# Editing an antibody against an Xrcc1 N-terminal domain

The target is the DNA-repair protein Xrcc1 N-terminal domain-containing protein from Sar: MPADLVSKKDGGRVLMVSSLDENHPGENIIDGSEHSYWISTGLYPQEILLQLSSPSKISSVKISTTNVKSVRVEACADDTPVNFKCLAEGSLDEKSGRLQLKELRCNDQGEPSAYVKVLILSGWHDFCSVHRVVIE

The starting antibody Fv, with heavy (H:) and light (L:) chains each numbered sequentially, is: VH: EVQLVESGGGLVQPGGSLRLSCAASGFGNGFVHIHWVRQAPGKGLEWIGEIPVPFGQPNVHEKFKDRFTISVDKAKNSAYLQMNSLRAEDTAVYYCTRSVISPKYYEGMDVWGQGTLVTVSS VL: DIQLTQSPSSLSASVGDRVTITCRASESVSDEESRELQWYQQKPGKAPKLLIYADDILESGVPSRFSGSGSGTDFTLTISSLQPEDFATYYCQQSYDGITFGQGTKLEIK

The predicted pose of the binder on its target:
């Protein structure tokens, strides 16, 4: 199995989320737990900034969500999280608040990335949740 | 362990209203949906609707949405089914049940209440 | 709505028999990513009990003689060696598009 480049246990981190409920923080999306999650508390777009465990080329981003409609993944090779470039975009079907699973296959990269930004551009409901992010 | 208990069933005349309650010991860990499912005497299971506890936005089957509403009160660990304009065909045992979302699966309805009987009769 | 049709509607079997119950959906309830078919057991006067979710995953505490299989439109619940406590009605249920239950299969012990 490919290694998860953002797993919390292996050194991945959630550096920032654009909104949060204190009981459901951003770290929940990479902690490997079956039942923890992050929930949005503000307007779209929503943003999740991740630091990979080490700089790596990315082939895919897998997400488990509810109420997400459109999403974009961006990455950054710099030492600081600036100058992001788009790696993938996708749409998720409406599921009436039930689980959405999506694999976003990423564009070719010239350099390894240190940071990944998951942008939730729109949703099927005012609020959405993210249950897991896996980066391979 | 999570337990669910329905209450509020009884005898009601056609055209009447009734509010059922689903009291939980707690909804449990995770992203939880509460469902209402009914079973007419001698018949199968019929899904009425659900509500995701974190969002509180119900999804009621088209058959019922004009007459039935679902709500949740997280502070009281309770969900409700408001039934209006009741008909004889609404006579059934009404169950509340929960399901949990994991990163891979919608994990079935794993906890059920005992059910509460609603009888609609003139 | 996705219609679920179970076969047979009822059956009688002896302790130790292998029992197979089928559930056919009017349209596919799976794709590459999703596994959305559940099975429940209900004894007279009691609430349903979850046996299997996500097509073939056994719920915690359910005996291993129960198994699920199938995909797309055709699903099967199997009891490998029937026990006296397995006398019940069995329902399939899908969560792919809305939520619907099959009409039920009544299992009687000879």
């Amino acid at each position: 199995m490919p290694a998860d480049l953002v797993s919390k246990k292996d050194g991945g981190r959630v550096l920032m989320v654009s909104s949060l409920d204190e009981n459901h923080p951003g770290e929940n999306i990479i902690d490997g737990s079956e039942h923890s999650y992050w929930i949005s508390t503000g307007l779209y777009p929503q943003e999740i900034l991740l630091q990979l465990s080490s700089p790596s080329k990315i082939s895919s981003v897998k997400i488990s969500t509810t109420n997400v409609k459109s999403v974009r993944v961006e990455a950054c090779a710099d030492d600081t999280p600036v100058n992001f470039k788009c790696l993938a975009e996708g749409s998720l079907d409406e599921k009436s608040g039930r689980l959405q699973l999506k694999e976003l296959r990423c564009n070719d990269q010239g350099e390894p990335s240190a940071y990944v930004k998951v942008l939730i551009l729109s949703g099927w409901h005012d609020f959405c949740s993210v249950h897991r992010v896996v980066i391979e | 362990e999570v337990q669910l208990v329905e209450s509020g069933g009884g005898l009601v005349q056609p055209g009447g209203s009734l509010r059922l309650s689903c009291a939980a010991s707690g909804f449990g860990n995770g992203f939880v949906h509460i469902h209402w499912v009914r079973q007419a005497p001698g018949k199968g299971l019929e899904w009425i609707g659900e509500i995701p506890v974190p969002f509180g936005q119900p999804n009621v089957h088209e058959k019922f949405k004009d007459r039935f509403t679902i709500s949740v009160d997280k502070a009281k660990n309770s969900a409700y089914l408001q039934m209006n304009s009741l008909r004889a065909e609404d006579t059934a045992v009404y169950y509340c049940t929960r399901s949990v979302i994991s990163p891979k699966y919608y994990e079935g309805m794993d906890v059920w209440g005992q059910g509460t009987l609603v009888t609609v009769s003139s | 709505d996705i219609q679920l049709t179970q076969s047979p509607s009822s059956l009688s079997a002896s302790v130790g028999d292998r029992v197979t119950i089928t559930c056919r959906a009017s349209e596919s309830v799976s794709d590459e990513e999703s596994r959305e078919l559940q099975w429940y057991q209900q004894k007279p006067g009691k609430a349903p009990k979850l046996l299997i979710y996500a097509d073939d995953i056994l719920e915690s505490g359910v005996p291993s003689r129960f198994s699920g299989s199938g995909s797309g439109t055709d699903f099967t619940l199997t009891i490998s060696s029937l026990q006296p406590e397995d006398f019940a009605t069995y329902y399939c249920q899908q969560s792919y598009d809305g939520i619907t239950f099959g009409q039920g299969t009544k299992l009687e012990i000879k």

All structures and effects on binding here are computed predictions, plausible but not measured.

1. Q: What verdict would you give H:S102E, H:Y105V and L:I99D? A: Unfavourable; predicted binding falls sharply. In CDR-H3, H:Ser102 originally grazes target Glu34 and Leu99, and H:Tyr105 grazes that same leucine, while L:Ile99 brushes target Arg98. The candidate cannot be placed reliably, so its contacts offer no explanation. The starting design remains the template, the best design so far.

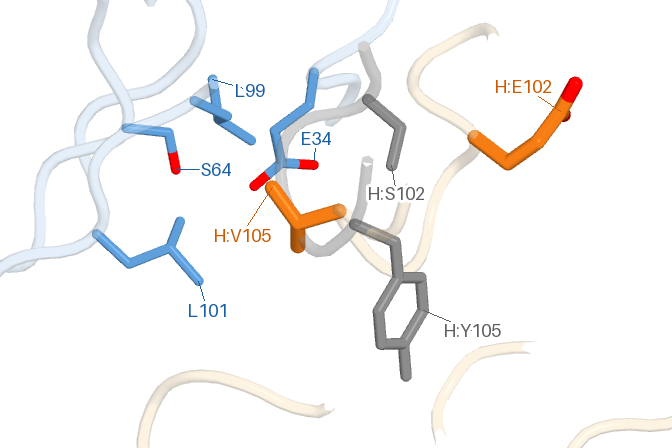
H:S102E and H:Y105V near target Glu34 and Leu99, with old side chains gray, new ones orange and target residues blue. In every panel, a dashed line is a polar contact in that particular model; the text follows the consensus of the predictions, so the two can differ.

2. Q: Do H:H33S, H:V100D and L:E33A disrupt association with the target? A: Yes, severely, in the prediction. In the template, H:His33 hydrogen-bonds to the backbone of target Gly97, H:Val100 rests against target His35, and L:Glu33 meets target Leu101. Losing that hydrogen bond could matter, but with simultaneous edits and no trustworthy pose, the blame cannot be assigned.

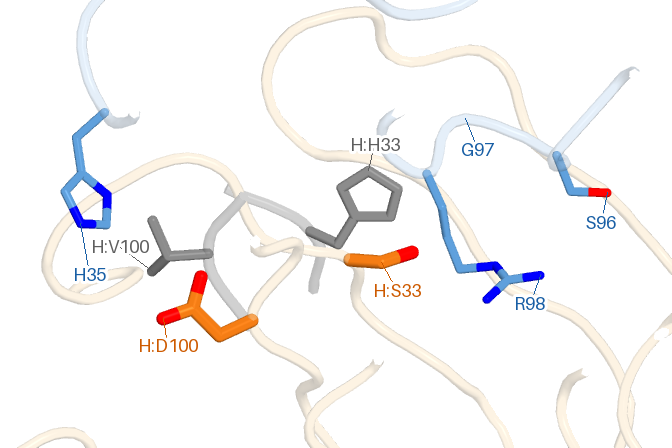
H:H33S and H:V100D with target His35, Gly97 and Arg98.

3. Q: Is L:S95R likely to strengthen binding? A: No, it is predicted to weaken it greatly. L:Ser95 in CDR-L3 makes a backbone hydrogen bond with target Arg98, and the candidate finds no dependable binding position. A long, positive arginine probably fits poorly beside target Arg98 and Lys95, both positive themselves.

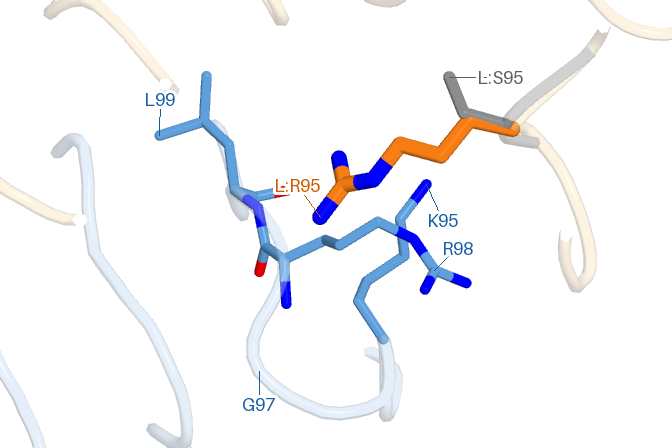
L:S95R laid onto the template's pose, near target Lys95 and Arg98.

4. Q: Evaluate H:V100E, H:S102F and L:D97S: better binder, worse binder, or equivalent? A: A far worse predicted binder. The edits put a charge where H:Val100 meets target His35, add bulk near target Glu34, and remove an acid that skims target Arg98. Any of these might hurt, and the modelled complex is too uncertain to say which.

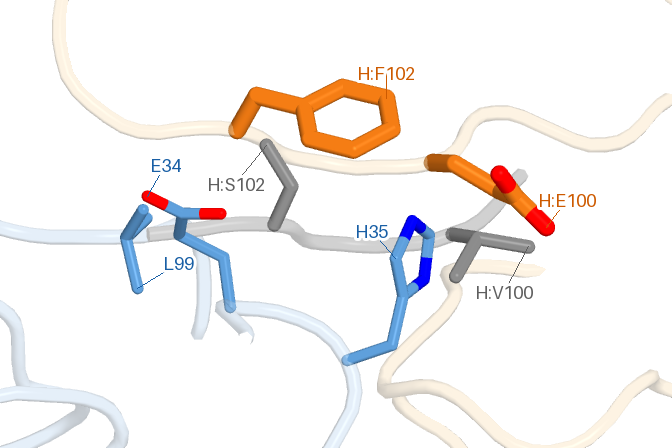
H:S102F and H:V100E beside target Glu34, His35 and Leu99.

5. Q: Could you tell me whether the candidate with H:P54Y, H:F55P and H:S102P loses or gains affinity? A: It loses a great deal of predicted affinity, and no clear pose emerges. In the template, H:Phe55 of CDR-H2 nestles among target Ile39, Asn67, His125, Phe127, Cys128 and Ser129. Proline seems unlikely to fill that space and restricts the backbone, though the other edits may contribute.

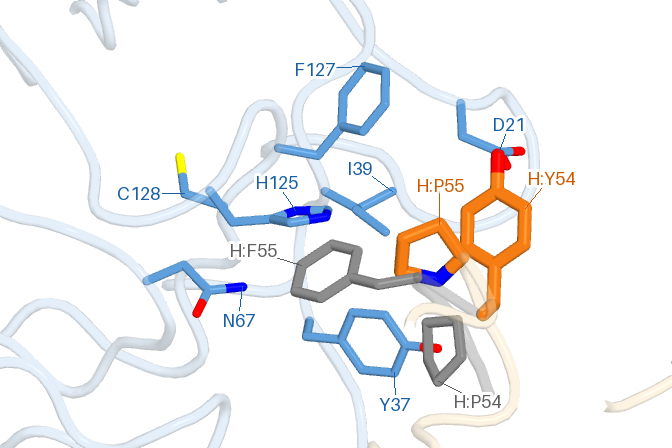
H:F55P and H:P54Y laid onto the template's pose, near target Tyr37, Ile39 and Phe127.

6. Q: What is the verdict on H:G30R, L:E33D and L:S95A? A: Neutral; predicted binding is about flat. H:Arg30 in CDR-H1 leans on target His35, and H:Asn59 gains a hydrogen bond to target Ser96. However, the shorter L:Asp33 hardly reaches target Leu101, and L:Ala95 lacks the backbone bond to target Arg98. Gains and losses may cancel, and the template stays.

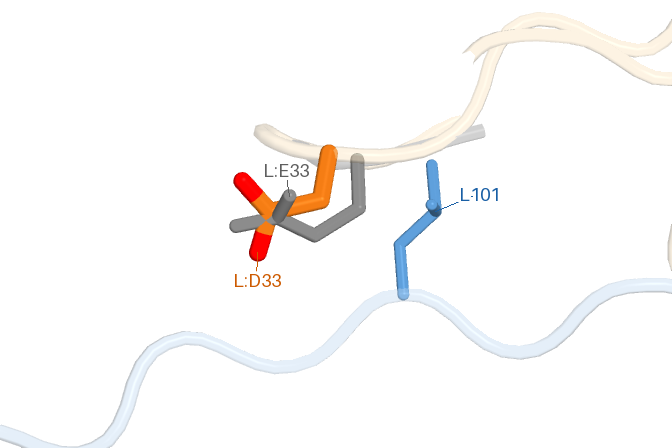
L:E33D next to target Leu101.

7. Q: Do H:F31I, H:Y106L and L:E33D disrupt association? A: Yes, modelled association suffers badly. H:Ile31 in CDR-H1 keeps target Tyr37 and His131 but loses Ser129. H:Leu106 trades target Arg98 for Leu101, which L:Asp33 releases. Elsewhere, H:Phe55 loses target Phe127 and Cys128, and H:Pro103 loses its backbone bond to target Ser64. These losses apparently outweigh the gains, including a salt bridge between H:Lys104 and target Glu34.

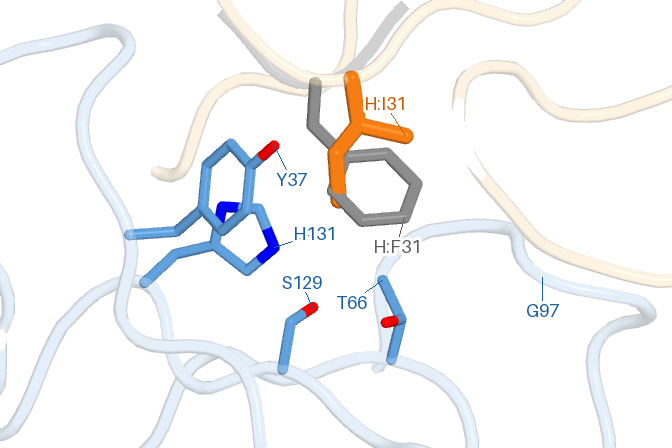
H:F31I among target Tyr37, Ser129 and His131.

8. Q: Is H:P54I likely to strengthen binding? A: Yes, according to the prediction. H:Pro54 in CDR-H2 only brushes target Tyr37, whereas isoleucine settles against target His24 and Ile39. A branched, nonpolar side chain probably extends the patch around H:Phe55, even though H:His33 loses packing against target Gly97 and Arg98. This candidate becomes the template.

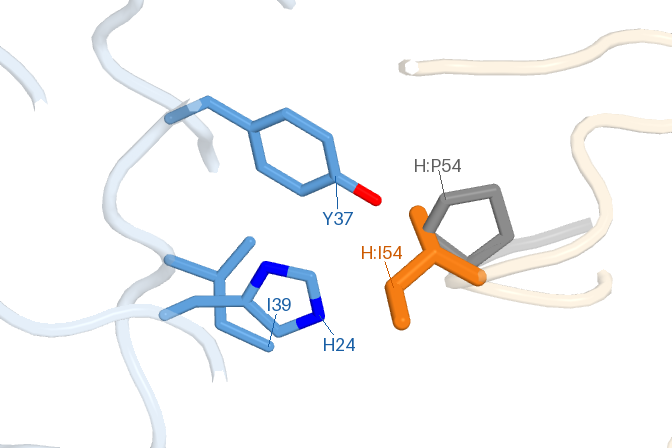
H:P54I with target His24, Tyr37 and Ile39.

9. Q: Evaluate H:E50W, H:Q57T and H:S102H: better, worse, or equivalent? A: A worse predicted binder. In CDR-H2, H:Trp50 lies against target Ser96 and Gly97 but forfeits the salt bridge to target Arg98. The shorter H:Thr57 loses hydrogen bonds to target Asn67 and His125. New packing, including H:His102 against target Glu34, seems a poor substitute for those polar links. The template stays.

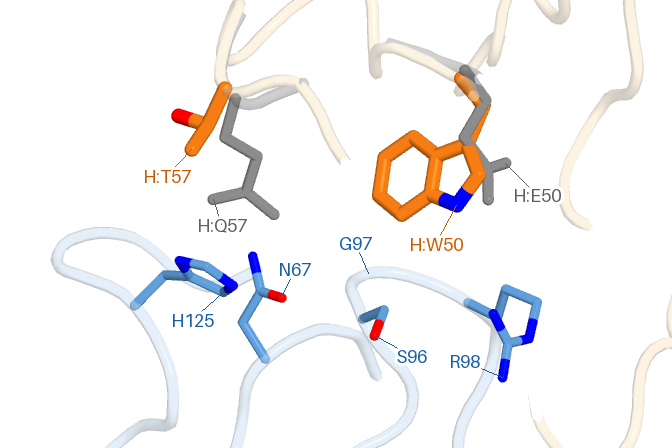
H:E50W and H:Q57T near target Asn67, Arg98 and His125.

10. Q: Does the candidate with H:S102R, H:Y106D and L:Y96W lose or gain affinity relative to the template? A: It gains predicted affinity. These CDR3 positions touch the target only lightly before and after, so their contacts explain little. Elsewhere, H:Asn29 gains contact with target His35, and L:Glu36 forms a salt bridge with target Lys95. H:Asp106 might also suit the positive charge of nearby target Arg98. All three edits carry forward.

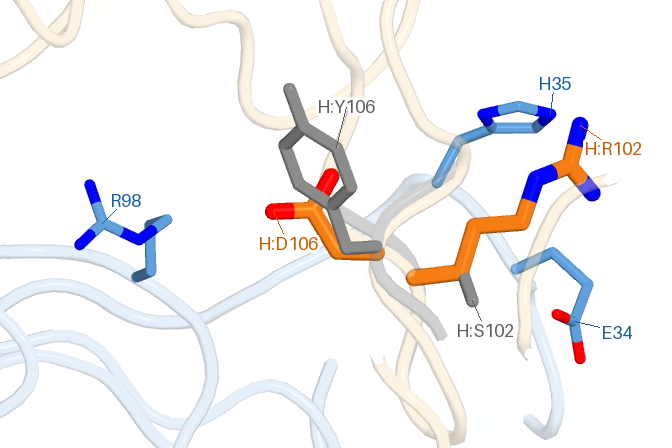
H:S102R and H:Y106D with target Glu34, His35 and Arg98.

11. Q: What verdict would you give H:P52V, H:R102S and L:E33L? A: Favourable; predicted binding goes up. In CDR-L1, L:Glu33 sits near target Glu103, another acid, while leucine removes that pairing and lies against target Leu101 and Lys102. H:Val52 reaches target Gly97, where proline has no stable contact. H:Ile101 and H:Pro103 pick up target His131, although some packing elsewhere is lost. No edit earns sole credit, but the return to H:Ser102 suggests that the arginine is dispensable. This is the new template.

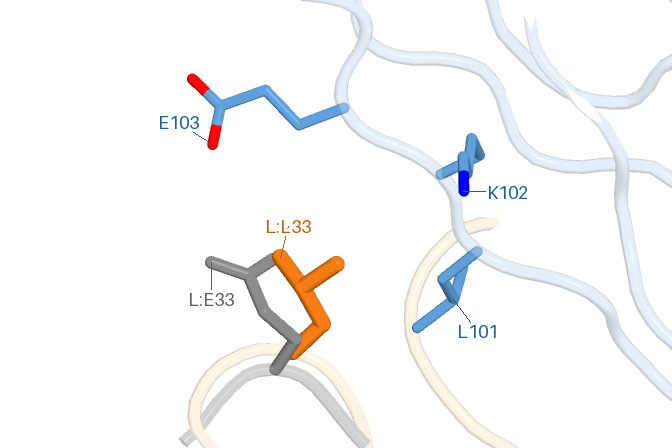
L:E33L beside target Leu101, Lys102 and Glu103.

12. Q: Does H:V100S disrupt association? A: No, predicted association is essentially unaffected. In this template, H:Val100 only skims target His35, and serine makes no lasting contact. There seems to be little to lose here, and the edit is not kept.

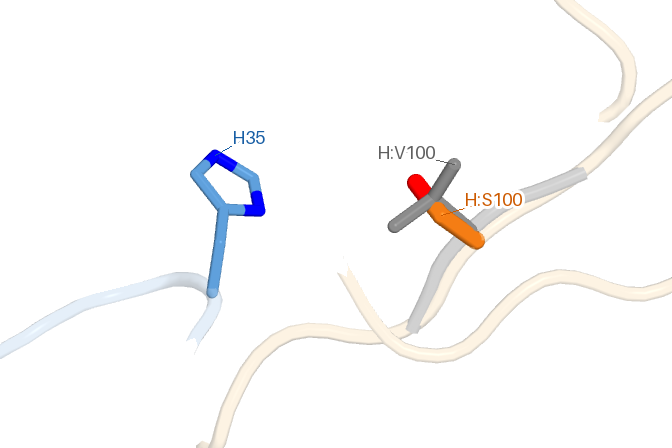
H:V100S near target His35.

13. Q: Is H:G30A likely to strengthen binding? A: No, it is expected to be neutral. H:Gly30 grazes target His35 and Tyr37. After the edit, H:Ala30 and H:Asn29 make backbone hydrogen bonds with that tyrosine. These may merely replace bonds to water, and the template keeps its glycine.

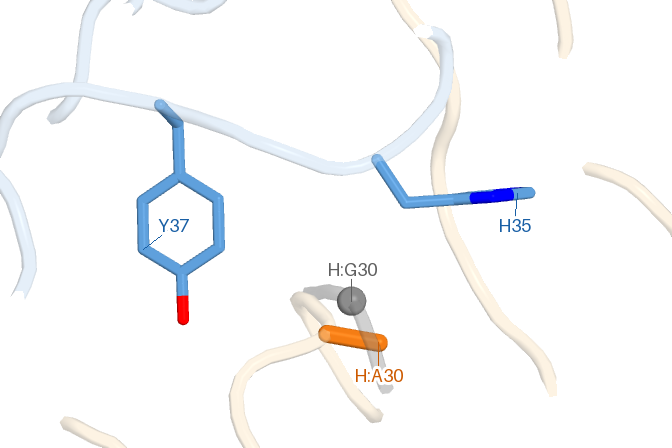
H:G30A with target His35 and Tyr37.

14. Q: Evaluate H:I54V, L:E59Q and L:S95D: better, worse, or equivalent? A: About equivalent in the prediction. H:Val54 only brushes target His24, Tyr37 and Ile39, where isoleucine sits snugly. L:Gln59 in CDR-L2, like the glutamate it replaces, makes no consistent contact, and L:Asp95 grazes target Arg98. Either valine suffices or a favourable charge offsets its looser fit. The template stays.

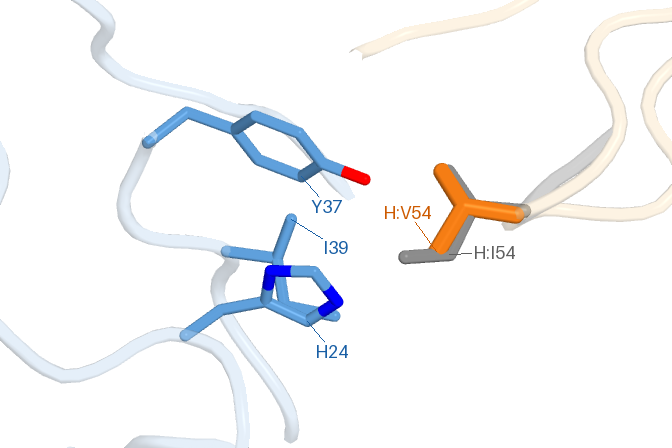
H:I54V with target His24, Tyr37 and Ile39.

The best design is candidate 11, which carries H:P52V, H:P54I, H:Y106D, L:E33L and L:Y96W. Its interface is modelled with confidence, and it is predicted to bind far better than the start: VH: EVQLVESGGGLVQPGGSLRLSCAASGFGNGFVHIHWVRQAPGKGLEWIGEIVVIFGQPNVHEKFKDRFTISVDKAKNSAYLQMNSLRAEDTAVYYCTRSVISPKYDEGMDVWGQGTLVTVSS VL: DIQLTQSPSSLSASVGDRVTITCRASESVSDELSRELQWYQQKPGKAPKLLIYADDILESGVPSRFSGSGSGTDFTLTISSLQPEDFATYYCQQSWDGITFGQGTKLEIK

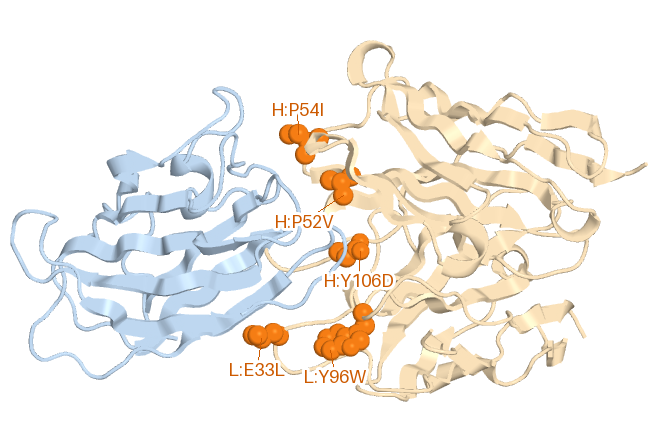
The final complex, with the target pale blue, the binder pale orange and side chains that differ from the start as orange spheres.

The predictions favour a binder that covers this target with aromatic and branched nonpolar side chains. H:Phe31 meets target Tyr37 and His131, H:Phe55 meets target Ile39 and Phe127, and H:Ile54 extends that patch to target His24. H:Ile101 and H:Pro103 also gather around target His131. L:Leu33 against target Leu101 and H:Val52 against target Gly97 look useful, though neither is tested alone.

They also favour keeping the polar links: acidic H:Glu50 with target Arg98, H:His33 with the backbone of target Gly97, and H:Gln57 with target Asn67.

The clearest thing to avoid is arginine in place of L:Ser95, beside the target's positive loop. Candidates that replace either key phenylalanine, or put an acid at H:Val100, also fare badly in the predictions, though always alongside other edits.